Side-chain swaps in a minibinder against a bacterial enoyl-CoA hydratase

The starting design is a helical minibinder of 93 residues that rests against its target, a bacterial enoyl-CoA hydratase, mainly through its first and third helices. All structures and binding effects described here come from computation, not experiment.

Target: MMNVELNGKVAIITLDDGKANAMSPAFSRAVLDGLERAKAEAQAVLMVGRPGRFSAGFDLQVIAQGGEARTHMVELGVKMLYSLFTHPQPVVMACTGHALAGGAFILLTGDTRIGTKGDFKIGLNEVAIGMSLPDWGIALAQNRLSRRHITAATIQARIYDPEGAVDAGYLDEVCEADALLETALARAHALAELPQANYANMKTLMRRDAIEQIQQSMN

Starting binder: GGGDEDDEDFLEIFALQLEFDDDGYEELREFYDENQPALTIEVMRLFMNWIYAGADLDALPPDFRRRYDALSDDEKEAFAALVEFYREMNARQ

Predicted structure:
Amino acid sequence: MMNVELNGKVAIITLDDGKANAMSPAFSRAVLDGLERAKAEAQAVLMVGRPGRFSAGFDLQVIAQGGEARTHMVELGVKMLYSLFTHPQPVVMACTGHALAGGAFILLTGDTRIGTKGDFKIGLNEVAIGMSLPDWGIALAQNRLSRRHITAATIQARIYDPEGAVDAGYLDEVCEADALLETALARAHALAELPQANYANMKTLMRRDAIEQIQQSMN
Amino acid sequence: GGGDEDDEDFLEIFALQLEFDDDGYEELREFYDENQPALTIEVMRLFMNWIYAGADLDALPPDFRRRYDALSDDEKEAFAALVEFYREMNARQ
Repeated sequence: MMNVELNGKVAIITLDDGKANAMSPAFSRAVLDGLERAKAEAQAVLMVGRPGRFSAGFDLQVIAQGGEARTHMVELGVKMLYSLFTHPQPVVMACTGHALAGGAFILLTGDTRIGTKGDFKIGLNEVAIGMSLPDWGIALAQNRLSRRHITAATIQARIYDPEGAVDAGYLDEVCEADALLETALARAHALAELPQANYANMKTLMRRDAIEQIQQSMN
Repeated sequence: GGGDEDDEDFLEIFALQLEFDDDGYEELREFYDENQPALTIEVMRLFMNWIYAGADLDALPPDFRRRYDALSDDEKEAFAALVEFYREMNARQ
């Protein structure tokens, strides 16, 4: 179920495709629509994945298909990541499980990322499967990962459990699974009380170089 | 990594990226075990490179051909078997 609902000042974007939560066009459109609604009707965003899976990245069947279907999905997904990263309101992530490749990049776009304990895999495994990070992904990683972990997380393709993901900078904290939604929602409500214009301006200033790098990769 | 635990992590991530459910992961595990020792991590990496290229040979990594040509005959057979396995899993939807 892909939906947006309001809880007071918080727009809750729930992403559950019943599968791996791949960054399909439908996934990316749901996020983009939710962000637009949040600008109109809310003061903070909470993104929630499905039980056990936050996102596994781009839909690999569409990647393998190639052609315009691949181009469309990737362009829309990158637009989604850019929109999350530049979103003017607070963006809280409830990382409900695995977050790999594009899914890890979604975490890197968030302002506060709260995960749950469990046997989950979080990270950027591109080098381990013989690939390189795209320029927009490098920008996100360099901006958001802990400086001590950038080499391990990117060049060396280290994959983290939730507690290690806090050290690496994919997450800011972890909690018990049954407390995740309540904790993340409370955090989003607290952040919604900050002065909106100053929050948005400071986000842009602190992320300025990364934003320019992502924009250039998008043409 | 080089232990059984490292292989299990790689396979789980591989299955998650291919969008396999628990049954699909179990089939992948069985396929992996049945195709040892030839279904190496390098064979699986080359498979991912192939998938990410889509139908475009020019999108393959520059060193793909060298790495593929360095595979043994058994490894090349394992690569082809993995391609067929993936096609069959996708056909089931």

Binder helix 1 covers target H98, L100 and I159, forms salt bridges with K121 and hydrogen-bonds to N125. Helix 3 lies across target L60, I63 and A64 and the stretch from A128 to M131, while helix 5 reaches target Q61. Each mutant is compared with the parent, the best design so far, and every swap is in the binder.

Problem: F10Y and I13V are made together in helix 1, where F10 touches target I129 and I13 sits among target L100, K121, N125 and I159. How does the mutant fare?

Solution: Predicted binding is unchanged, and the parent stays. Y10 has no lasting contact and V13 only grazes the target, while binder E19 and F20 gain hydrogen bonds to target L60 and R53. These may offset the lost packing.

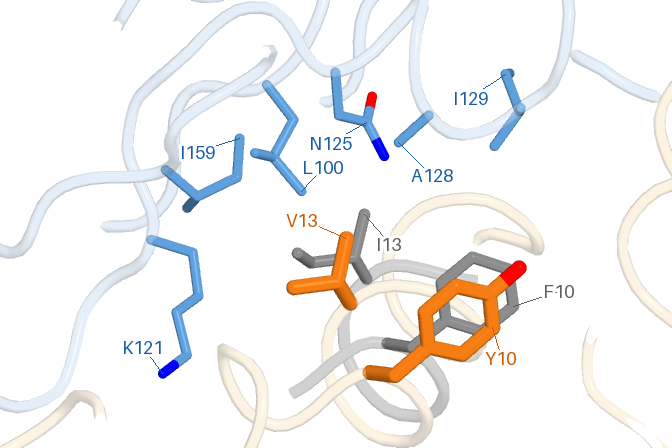
F10Y and I13V, with old side chains gray, new ones orange and target residues, including L100, K121 and I129, blue. The close-ups each come from a single predicted structure, whose polar contacts are dashed; a bond that most other predictions lack is treated as absent in the text.

Problem: I51 in helix 3 lies against target L60 and A64. What does I51K do?

Solution: The mutant scores level with the parent and is set aside. K51 just brushes target I63, and binder A55 gains a backbone hydrogen bond with target A64. Flexible lysine is probably accommodated without contributing much.

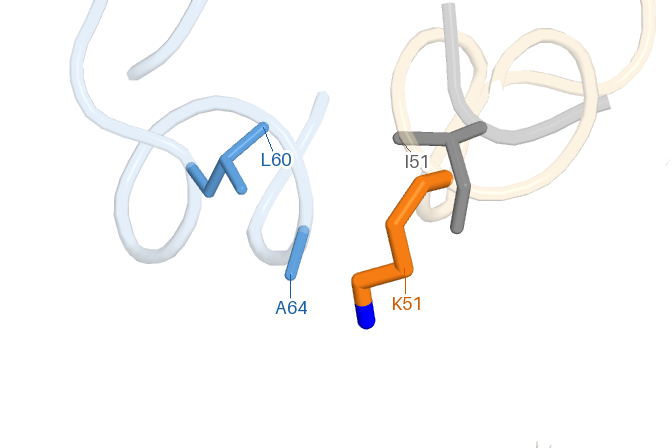
I51K beside target L60 and A64.

Problem: I51W replaces the same isoleucine next to target L60 and A64. What follows?

Solution: The modelled interaction gets weaker, so I51 stays. W51 touches target L60, Q61 and A64 and hydrogen-bonds to the L60 backbone, but binder N49 and N90 lose contacts. The large ring may disturb the surrounding fit.

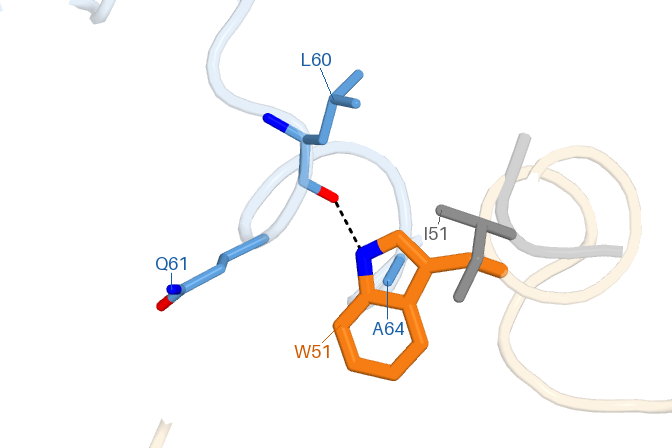
I51W beside target L60, Q61 and A64.

Problem: N90 in helix 5 leans on target Q61. How does N90H compare?

Solution: Predicted binding holds steady, and the swap is dropped. Histidine adds a hydrogen bond to target Q61, but a polar bond that competes with water may bring little net gain.

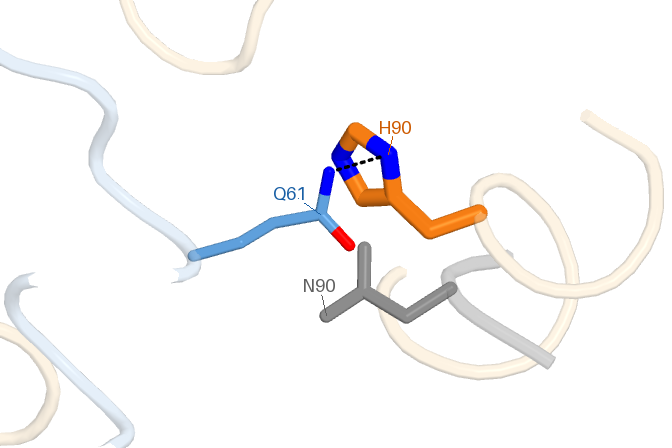
N90H beside target Q61.

Problem: Y52 in helix 3 contacts target L60, I63 and M131, and its backbone hydrogen-bonds to target R70. What is the effect of Y52E?

Solution: The swap is predicted to weaken binding and is not kept. E52 forms a salt bridge with target R70 and still touches I63 and M131, but no longer L60. The charge pair apparently cannot replace a ring on this nonpolar patch.

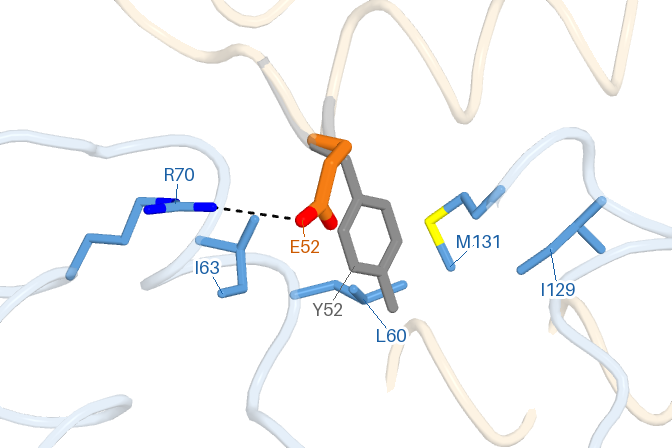
Y52E among target L60, I63, R70 and M131.

Problem: F10D changes the ring beside target I129, and Y52M changes the one against target L60, I63 and M131. How does the pair do?

Solution: It scores below the parent, which stays. D10 makes no stable contact, M52 touches target I129 and M131, and binder R45 loses its hydrogen bond to target A128. Losing tyrosine's coverage is a plausible cause, though either swap could be responsible.

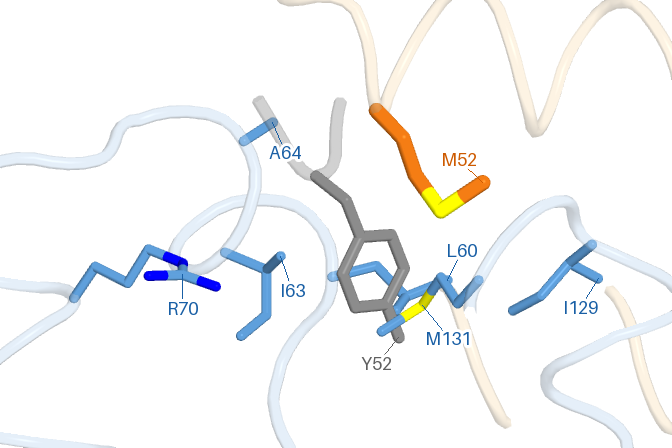
Y52M among target L60, I63, I129 and M131.

Problem: Q17 in helix 1 hydrogen-bonds to target N125. What happens with Q17Y?

Solution: Predicted binding is about the same, so Q17 remains. Tyrosine fits against target L100, A101, N125 and I129 and hydrogen-bonds to E126 and the N125 backbone. These richer contacts do not explain the flat result.

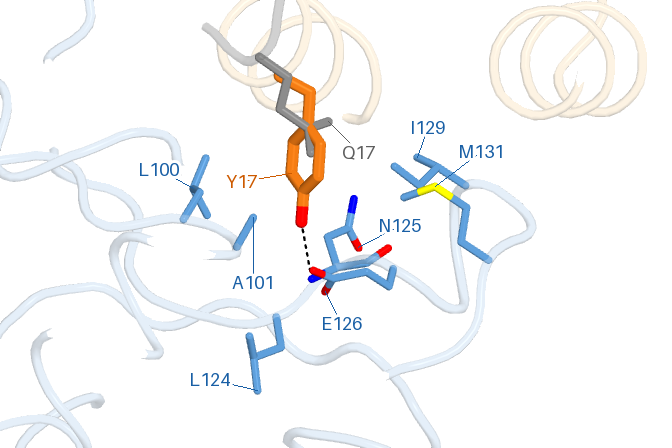
Q17Y among target L100, A101, N125, E126 and I129.

Problem: I51Y puts tyrosine where isoleucine meets target L60 and A64. Where does this mutant rank?

Solution: It scores below the parent and is discarded. Y51 touches target L60, Q61 and A64, but binder Y52 loses its hydrogen bond to target R70. As with tryptophan, a rigid ring seems to unsettle nearby contacts.

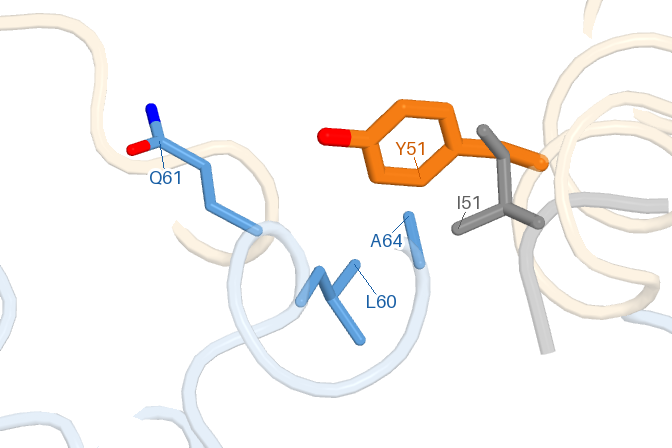
I51Y beside target L60, Q61 and A64.

Problem: Binder A53 in helix 3 makes glancing contact with target R70. What does A53E bring?

Solution: Predicted binding is reduced, and alanine stays. E53 forms no salt bridge and still only skims target R70, while binder N90 loses target Q61. An unpaired charge near the interface may be the cost.

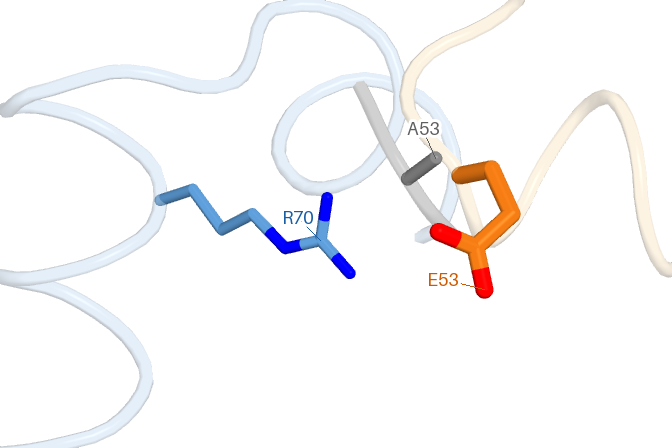
A53E beside target R70.

Problem: A55, in the loop after helix 3, lightly touches target A64. How does A55S fare?

Solution: Predicted binding is improved, and this mutant becomes the parent. The serine hydroxyl hydrogen-bonds to the backbone of target A64, probably anchoring the loop with little added bulk. Binder E19, F20 and F64 also gain contacts, while L18 and N49 lose some.

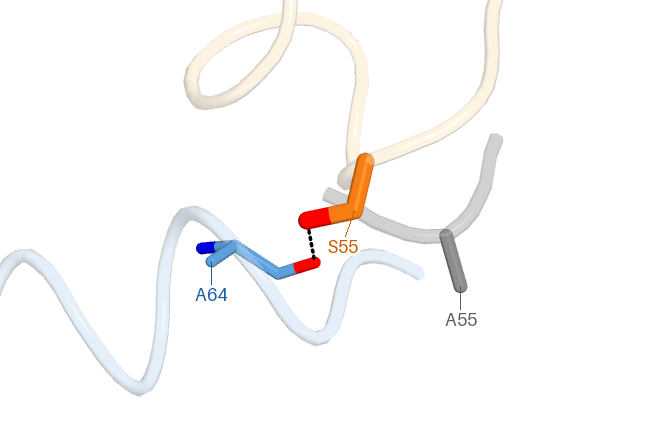
A55S beside target A64, with the old binder laid onto the new pose.

Problem: L18 in helix 1 now only grazes target L60. What does L18Y do?

Solution: The modelled interaction gets weaker, so leucine is retained. Y18 settles against target L60, but binder E19 and F20 lose their hydrogen bonds to target L60 and R53. Tyrosine may displace the adjoining binder loop.

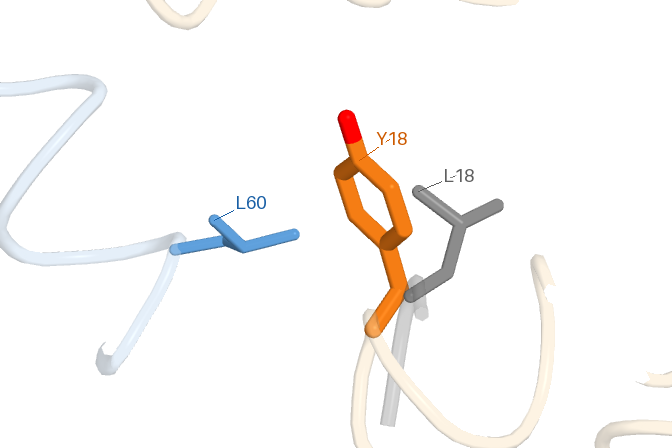
L18Y beside target L60.

Problem: In the parent carrying S55, Y52 still meets target L60, I63, M131 and R70. What does Y52E do here?

Solution: It is again predicted to weaken binding and is dropped. E52 has both a salt bridge and a backbone hydrogen bond with target R70, yet of the nonpolar patch it holds only M131. Covering that patch appears to matter more than pairing charges.

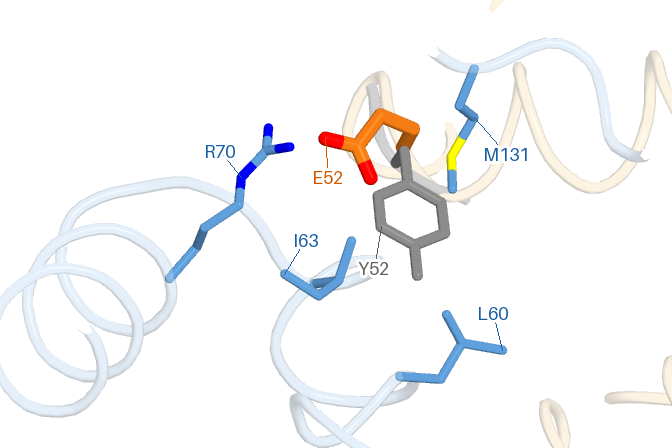
Y52E among target L60, I63, R70 and M131.

Problem: Y86 in helix 5 just reaches target L60 and Q61. What comes of Y86W?

Solution: The mutant scores above the parent and replaces it. W86 rests against target L60, Q61 and A64, with no contacts lost elsewhere. The larger ring likely fills space that tyrosine leaves open.

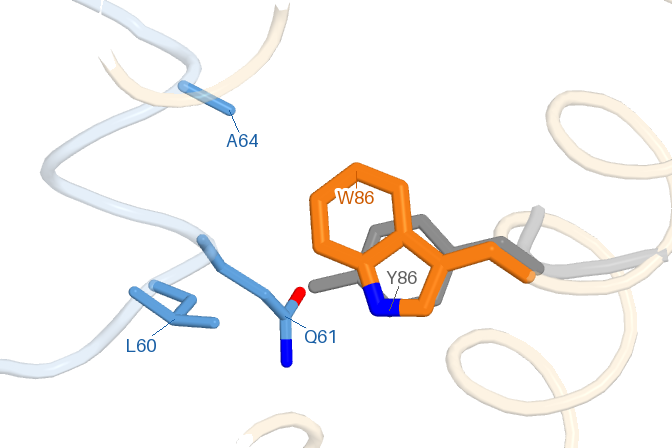
Y86W beside target L60, Q61 and A64.

Problem: E19G and F64K come together. Binder E19, in a loop, touches target A20 and lies near the like charge of target D59, while binder F64 in helix 4 contacts target G130. What is the result?

Solution: The modelled interaction gets stronger, and both swaps join the parent. G19 only brushes target A20 and R53, while K64 keeps contact with target G130 and hydrogen-bonds to its backbone. Relief of repulsion, the new bond or both may help, since neither swap is tested alone.

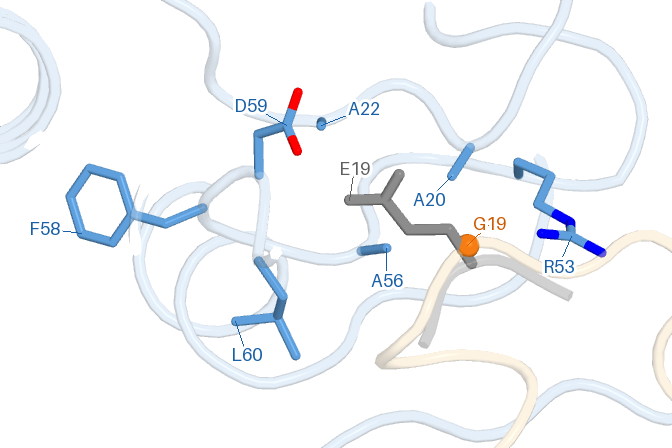
E19G near target A20, R53, D59 and L60.

Problem: L18F is paired with N90L. L18 makes faint contact with target L60, and N90 lies against target Q61. How does this mutant compare?

Solution: Predicted binding is unchanged, and neither swap is kept. F18 sits against target L60 and L90 against target Q61, but binder M48 and I51 lose their contact with L60. The mutant seems to trade one set of contacts for another.

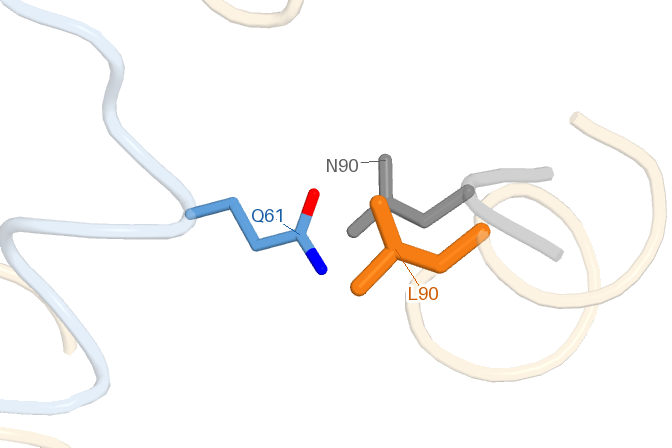
N90L beside target Q61.

The best design carries E19G, A55S, F64K and Y86W. Its predicted binding is far better than the starting design's, and its interface is modelled with confidence.

Final binder: GGGDEDDEDFLEIFALQLGFDDDGYEELREFYDENQPALTIEVMRLFMNWIYAGSDLDALPPDKRRRYDALSDDEKEAFAALVEFWREMNARQ

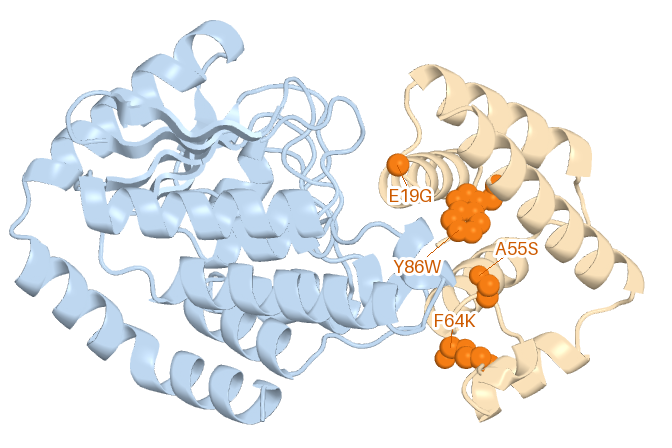
The final complex, with the target pale blue, the binder pale orange and side chains that differ from the start as orange spheres.

The predictions favor a binder that covers the nonpolar surface of target L60, I63, A64 and M131, using tyrosine at binder position 52, tryptophan at 86 and a non-aromatic side chain such as isoleucine at 51. They also favor a small hydrogen-bond donor at 55 to meet the target backbone and, as a pair, glycine at 19 with lysine at 64. Binder E12, Q17 and R45 supply polar links to target K121, N125 and A128, and binder I13, L16 and M48 add nonpolar contact, though none of these is shown to be essential.

The choices to avoid in the binder are glutamate at 52 or 53, a large ring at 51 and tyrosine at 18. Extra contacts at 17 or 90 bring no predicted gain, so each new contact is best judged alongside what the rest of the interface gives up.